# Mutating a nanobody against a RelE/ParE family toxin

A helical glutamate stood out at this site on a bacterial type II toxin-antitoxin RelE/ParE family toxin: in the starting model, all three of the nanobody's CDR loops met around it. Every binding outcome below is a prediction drawn from toxin-nanobody structures that were themselves modeled, not measured.

Target sequence: MNERTIKIVLSDDAKNFIKIQPLKAQQKIVYNIKKVEGGVMDKELFKKLDDTDIWELRTLFNGICYRLLSFWDNDEGALVIVTHGIIKKTQKTPSKEIAKAEAIRTEYFNDKKEQIWQK

Starting nanobody: EVQLVESGGGLVEAGGSLRLSCVASGLTDSIYRMAWFRQVPGQEREFVSHILRYVPGTYYADSVKGRFTISRDNAKNAMYLQMNELKPDDTAVYYCAALTKPGGSFRSPSGYNFWGQGTQVTVSS

Predicted complex (target, then binder):
């Protein structure tokens, strides 16, 4: 097996976001997630947002831009944590959504520090 | 802008179990972390457990680890504390707490900006 394995973990909010989309959009989003898990690092599928630690899983379907905001946890190997999903209606990802993802990332790593310290 | 309501407290014999619930209302999308604290009269509030809202992450005070399990149901805006193997030392008022602005202490009451009214748990010997 020569494929790079990336593990993508969806938050409940990200799962709910996907579930409420039309079925074909759900299938395209899941297909693209699986491509990234298999090591496809195409910036049209998975791209770091400039000047942030946030990455987007990107899906275009029927003219609608679906974005799953995420971050890497490199301490766990190739683990990607997905915080939530948005439909991008402008050229730029809204700063409010980036700030939300960054806040979630901060809470995640601060919690991990507490877990390590407790052990 | 966030209201928290606890339920599920009561009287139970040592070794027994109780399940606490906390239901949040208002601007619940702003909640990043929730926690349980407990308080015995004349003492400061003691951290019990926390859970992250958006990503996996739970943490327990040493005194309850292995006996208590925190969980959440974001669709219901609810957090739960399953308390097993209860001891008389677990007797306290249990408070639900929420954080809507990230950063701040995980284990101090000052790290949370919304609080419920509390629910009494009494463990008899």
């Amino acid at each position: 097996m020569n494929e790079r394995t990336i593990k993508i973990v969806l938050s409940d909010d990200a799962k709910n976001f996907i579930k409420i989309q039309p079925l074909k959009a759900q299938q395209k989003i899941v297909y693209n997630i699986k491509k990234v898990e298999g090591g496809v690092m195409d910036k049209e599928l998975f791209k770091k947002l400039d000047d942030t630690d946030i990455w987007e899983l990107r899906t275009l379907f029927n003219g609608i831009c679906y974005r799953l905001l995420s971050f890497w946890d490199n301490d766990e190997g190739a683990l990607v944590i997905v915080t939530h999903g948005i439909i991008k209606k402008t050229q730029k990802t809204p700063s409010k959504e980036i700030a939300k993802a960054e806040a979630i990332r901060t809470e995640y790593f601060n919690d991990k520090k507490e877990q390590i310290w407790q052990k | 802008e966030v209201q928290l309501v606890e339920s599920g407290g009561g009287l139970v014999e040592a070794g027994g179990s109780l399940r606490l619930s906390c239901v949040a209302s208002g601007l619940t999308d702003s909640i990043y972390r929730m926690a349980w604290f407990r308080q015995v009269p004349g003492q400061e509030r003691e951290f019990v457990s926390h859970i992250l809202r958006y990503v996996p992450g739970t943490y327990y005070a040493d005194s309850v680890k292995g006996r208590f399990t925190i969980s959440r149901d974001n669709a219901k805006n609810a957090m739960y504390l399953q308390m097993n193997e209860l001891k008389p030392d677990d007797t306290a008022v249990y408070y639900c707490a929420a954080l809507t602005k990230p950063g701040g202490s995980f284990r101090s009451p000052s790290g949370y900006n919304f609080w419920g009214q509390g629910t009494q748990v009494t463990v008899s010997s």

Numbering is sequential along each chain, with no antibody scheme. That glutamate was target Glu107. Each design was built on the best one so far, the incumbent.

## 1. Y32D+P102L

Binder Tyr32 in CDR1 rested against target Ala103 and Ile104, and binder Pro102 in CDR3 against target Ala103 and Glu107. Computed binding went down sharply. The mutant could not be placed reliably. Aspartate may have suited that nonpolar surface poorly, or losing proline may have loosened the loop.

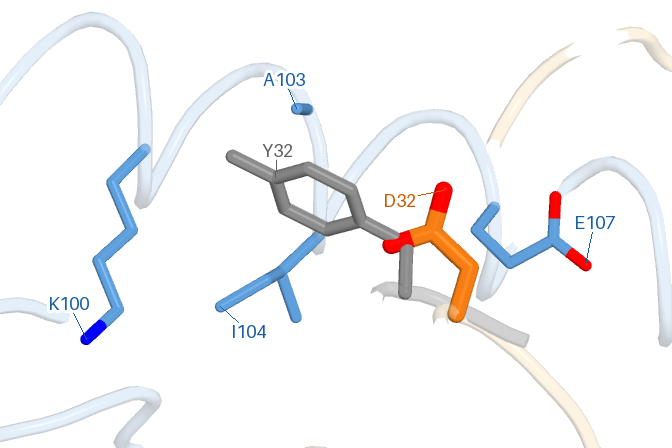
Y32D near target Ala103, Ile104 and Glu107, with the old side chain gray, the new one orange and target residues blue. Here and below, any dashes link polar atoms that lie close in one sampled model; the discussion ignores those that don't recur across predictions.

## 2. V55M+P56V

In the binder's CDR2, Val55 contacted target Ile81, Ile104 and Tyr108, while Pro56 only grazed Tyr108. The calculation disfavored the pair. Met55 reached target Ser11 but lost Tyr108, and Val56 made no lasting contact. Either a poorer hydrophobic fit or a more flexible backbone could explain this.

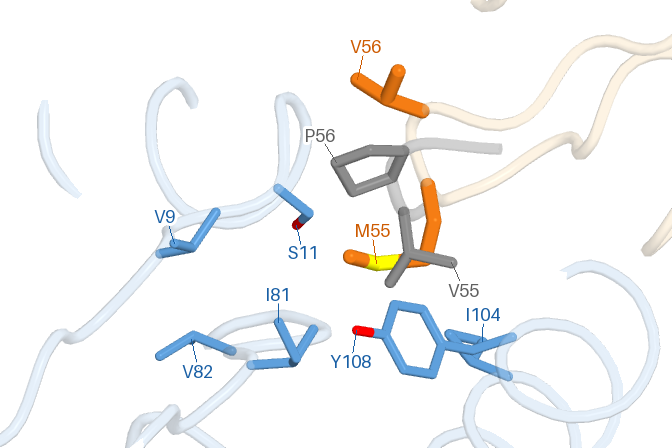
V55M+P56V beside target Ser11, Ile81, Ile104 and Tyr108.

## 3. V55L

This mutation lengthened binder Val55, which sat against target Ile81, Ile104 and Tyr108. Computed binding went up, making this the incumbent. Leu55 kept those partners and added target Ser11, although binder Arg72 lost its salt bridge to target Asp12. Leucine probably filled the hydrophobic patch more completely.

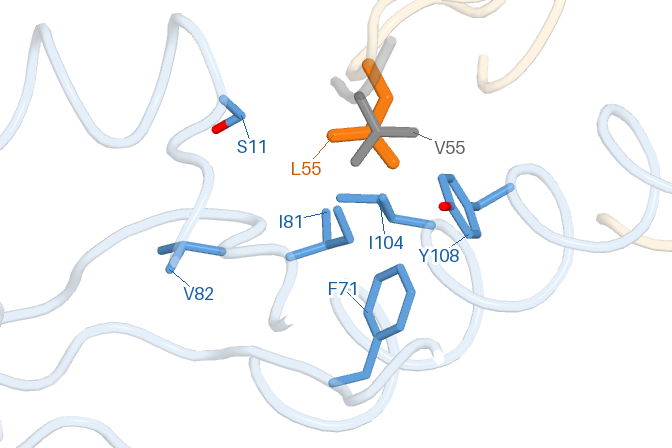
V55L among target Ser11, Phe71, Ile81, Ile104 and Tyr108.

## 4. Y59L+P102I

Binder Tyr59 in CDR2 lay along target Glu114, Gln115 and Gln118, and binder Pro102 touched target Ala103, Thr106 and Glu107. Replacing both was expected to hurt badly. No dependable bound arrangement emerged. Although nonpolar, the replacements offered neither a flat ring nor proline's backbone constraint, and either loss might have mattered.

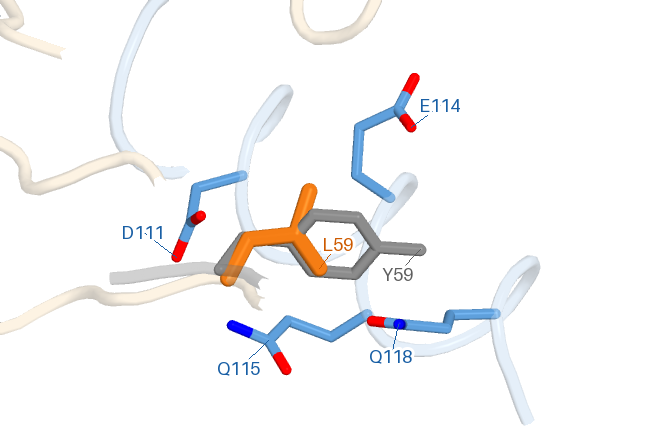
Y59L beside target Glu114, Gln115 and Gln118.

## 5. Y32V+L52I

Binder Tyr32 covered target Ala103 and Ile104, while Leu52 in CDR2 leaned on target Glu107 and Asp111. This design was strongly disfavored by the calculation, and its contacts were uncertain. Both new side chains branch close to the backbone, so either may have lacked the original's reach or shape.

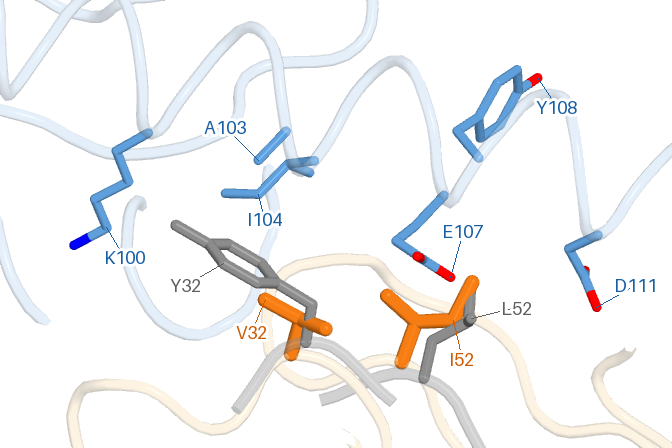
Y32V+L52I near target Ala103, Ile104, Glu107 and Asp111.

## 6. L99R

Binder Leu99 in CDR3 only brushed target Glu107. With arginine there, computed binding fell steeply, and the model gave no trustworthy placement. Binder Arg33 already paired with that glutamate, so a second arginine may have brought crowding and charge repulsion.

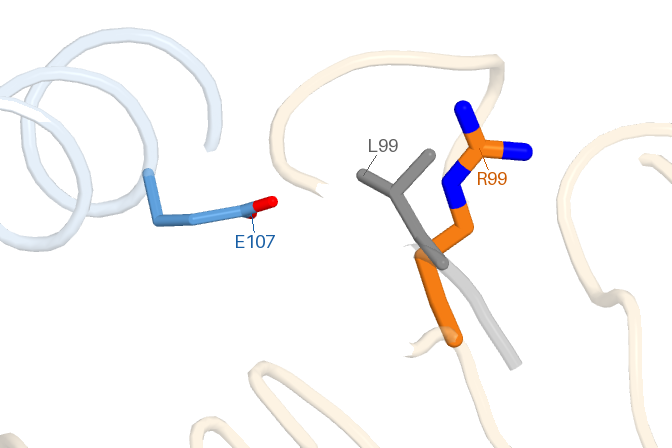
L99R next to target Glu107.

## 7. Y32F+Y59T

Two binder tyrosines changed: Tyr32, against target Ala103 and Ile104, and Tyr59, against target Glu114, Gln115 and Gln118. The calculation weighed heavily against the combination. Where the mutant sat was unclear. Position 32 lost only a hydroxyl and position 59 its whole ring, but their effects could not be separated.

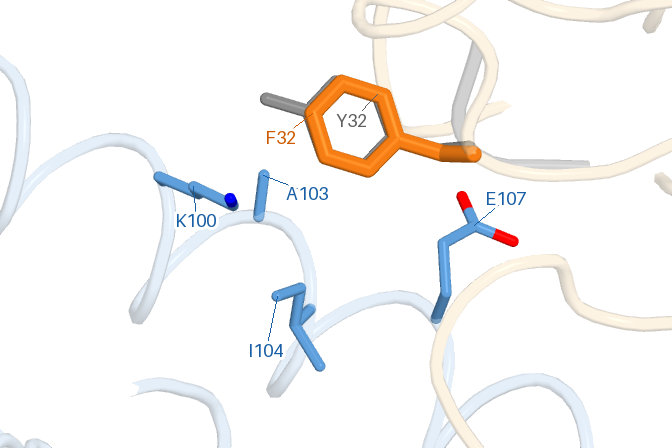
Y32F near target Lys100, Ala103, Ile104 and Glu107.

## 8. G104N

Binder Gly104 in CDR3 had no consistent contact with the toxin. Giving it a side chain was expected to hurt considerably. Asn104 skimmed target Asn110, while binder Tyr59 lost target Gln115 and binder Asp62 lost its hydrogen bond to target Gln118. Glycine may have permitted a loop shape that seated the rest of the nanobody.

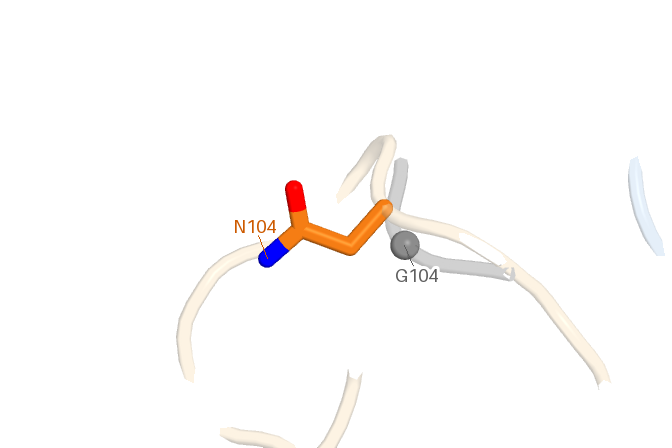
G104N, with no target residue close enough to be drawn.

## 9. L99F

An aromatic ring replaced binder Leu99, which lay at the fringe of target Glu107. Computed binding dropped a long way, with no convincing complex to inspect. The ring may have been too bulky here, and it offered the glutamate no complementary charge.

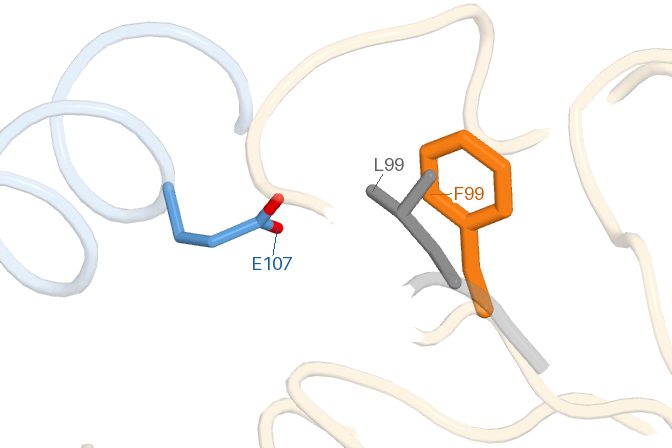
L99F next to target Glu107.

## 10. Y59F

This mutation removed the hydroxyl from binder Tyr59, the ring against target Glu114, Gln115 and Gln118. The calculation favored it, and Y59F joined V55L in the incumbent. Phe59 had the same partners, so the contacts did not explain the gain. Possibly the hydroxyl had been costly to shield from water.

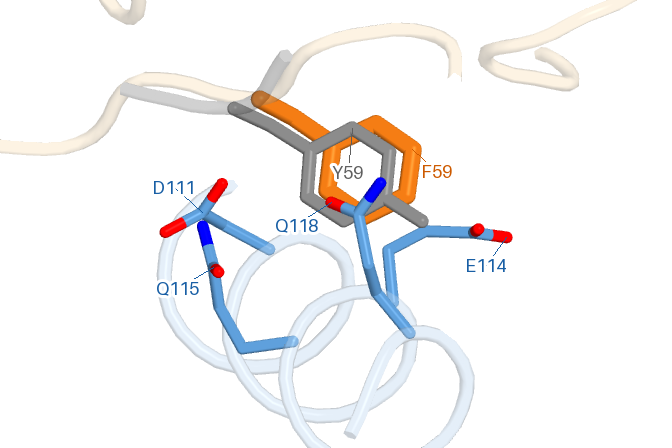
Y59F alongside target Glu114, Gln115 and Gln118.

## 11. Y32F+F59L

Binder Tyr32 met target Ala103 and Ile104, and binder Phe59 spanned target Glu114, Gln115 and Gln118. Changing both sent computed binding far down. Phe32 traded target Ile104 for Glu107, Leu59 retained only Glu114, and binder Arg72 regained its salt bridge to target Asp12. Reduced coverage at 59 was a plausible cause, though the shift at 32 may have contributed.

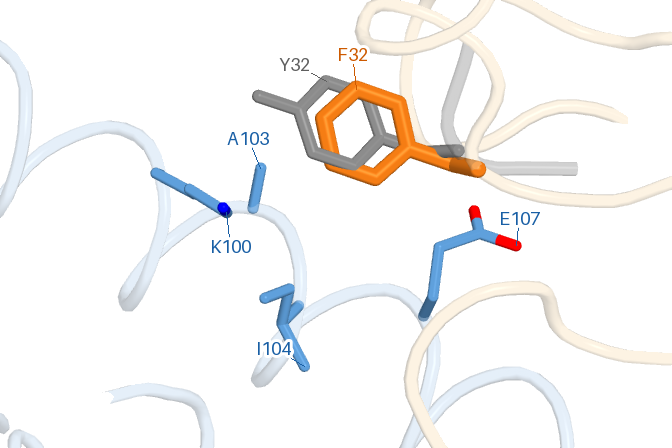
Y32F beside target Ala103, Ile104 and Glu107.

## 12. R33A+L99R

Binder Arg33 in CDR1 formed a salt bridge with target Glu107, which binder Leu99 scarcely reached. Together, the mutations were expected to help, and both entered the incumbent.

Arg99 took over the salt bridge, Ala33 kept only a glancing contact, and binder Tyr32 and Phe106 now also pressed against target Glu107. L99R had been strongly disfavored in design 6, with Arg33 present, so shortening residue 33 probably made room and removed a competing charge. That remained an inference, since R33A was never tried alone and the two designs also differed at 59.

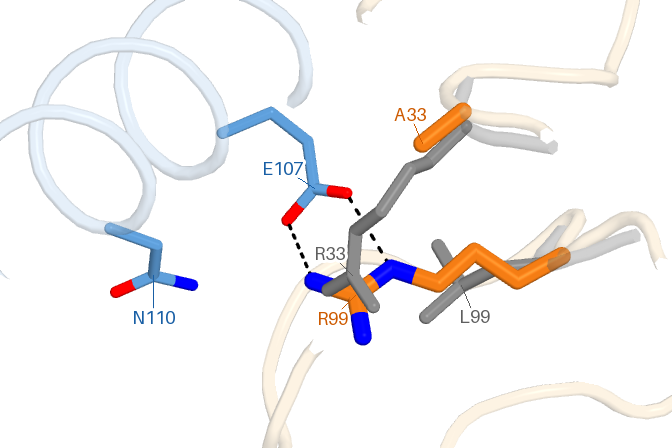
R33A+L99R near target Glu107 and Asn110.

## 13. G57I+R99Q

Binder Gly57 in CDR2 lightly touched target Asp111, and binder Arg99 paired with target Glu107. A large fall in computed binding followed, leaving the bound position unresolved. Neutral glutamine cannot make a salt bridge, and isoleucine might have strained CDR2. Either could have been responsible.

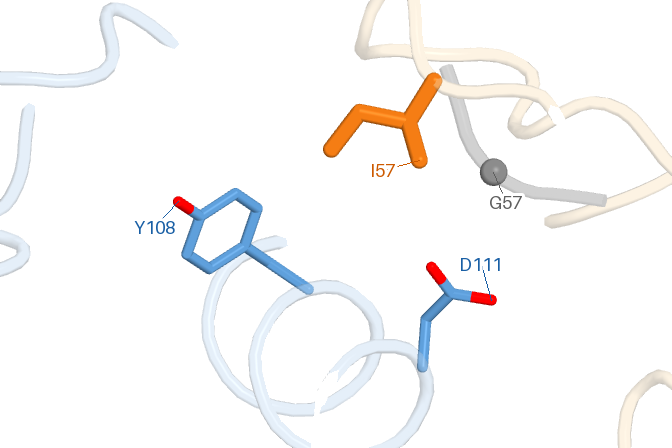
G57I near target Tyr108 and Asp111.

## 14. Y54G

Binder Tyr54 in CDR2 nestled against target Asp13, Lys100 and Ile104. Deleting its side chain was heavily disfavored by the calculation.

Gly54 made a backbone-to-backbone hydrogen bond with target Asp12. Binder Arg53 and Arg72 gained salt bridges to target Asp13 and Asp12, respectively, and binder Asn74 also met Asp12. However, binder Leu52 lost target Glu107, Leu55 lost target Phe71, and Asp62 lost its hydrogen bond to target Gln118. The nanobody apparently shifted toward polar contacts that did not repay the lost packing.

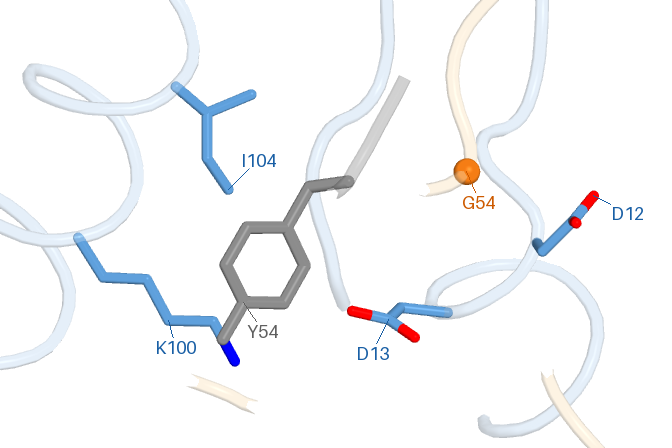
Y54G among target Asp12, Asp13, Lys100 and Ile104.

## 15. Y54E

Glutamate replaced binder Tyr54 at its contact with target Asp13, Lys100 and Ile104. This was expected to hurt severely, and no reliable complex resulted. As with glycine, losing the ring was the likely cost, perhaps compounded by repulsion from target Asp12 and Asp13.

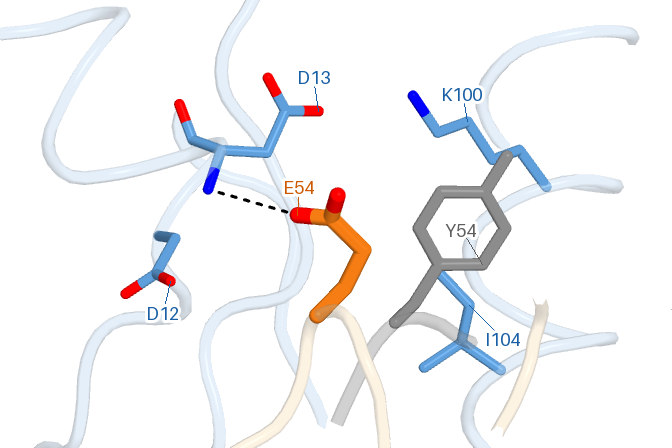
Y54E among target Asp12, Asp13, Lys100 and Ile104.

## The final design and what this target wants

Design 12 was the overall best, carrying R33A+V55L+Y59F+L99R. Its computed binding was far above that of the starting nanobody, though confidence in the modeled interface was only moderate.

Final nanobody: EVQLVESGGGLVEAGGSLRLSCVASGLTDSIYAMAWFRQVPGQEREFVSHILRYLPGTFYADSVKGRFTISRDNAKNAMYLQMNELKPDDTAVYYCAARTKPGGSFRSPSGYNFWGQGTQVTVSS

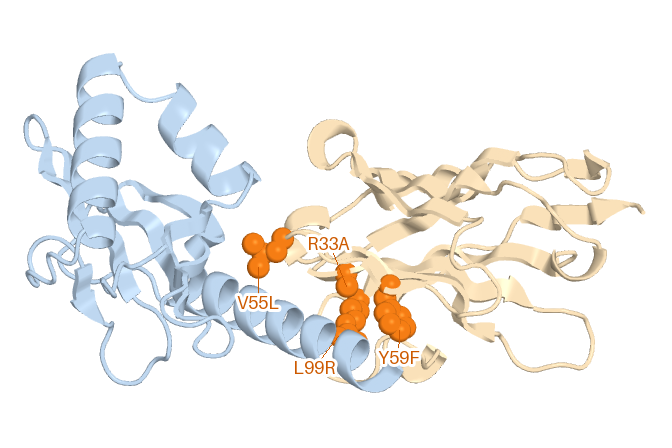
The whole final complex, with the target pale blue, the binder pale orange and side chains that differ from the start as orange spheres.

The predictions favored a single arginine facing target Glu107, best supplied from binder position 99 with alanine at 33. They also favored leucine at 55 against target Phe71, Ile81, Ile104 and Tyr108, tyrosine at 54 beside target Lys100 and Ile104, and phenylalanine at 59 along target Glu114, Gln115 and Gln118.

Keeping binder Tyr32, Leu52, Pro56, Gly57 and Pro102 was favored too, though each was changed only in pairs. Other modeled contacts were never probed directly: binder His50 with target Asp111, Thr58 with target Gln115, Tyr60 and Asp62 with target Gln118, Gly103 and Phe106 with target Glu107, and Arg107 with target Glu114.

The calculations argued against removing the ring at 54, putting asparagine at 104, or placing arginine or phenylalanine at 99 while binder Arg33 remained. Every design without a ring at 59 was also strongly disfavored, although each carried a second mutation.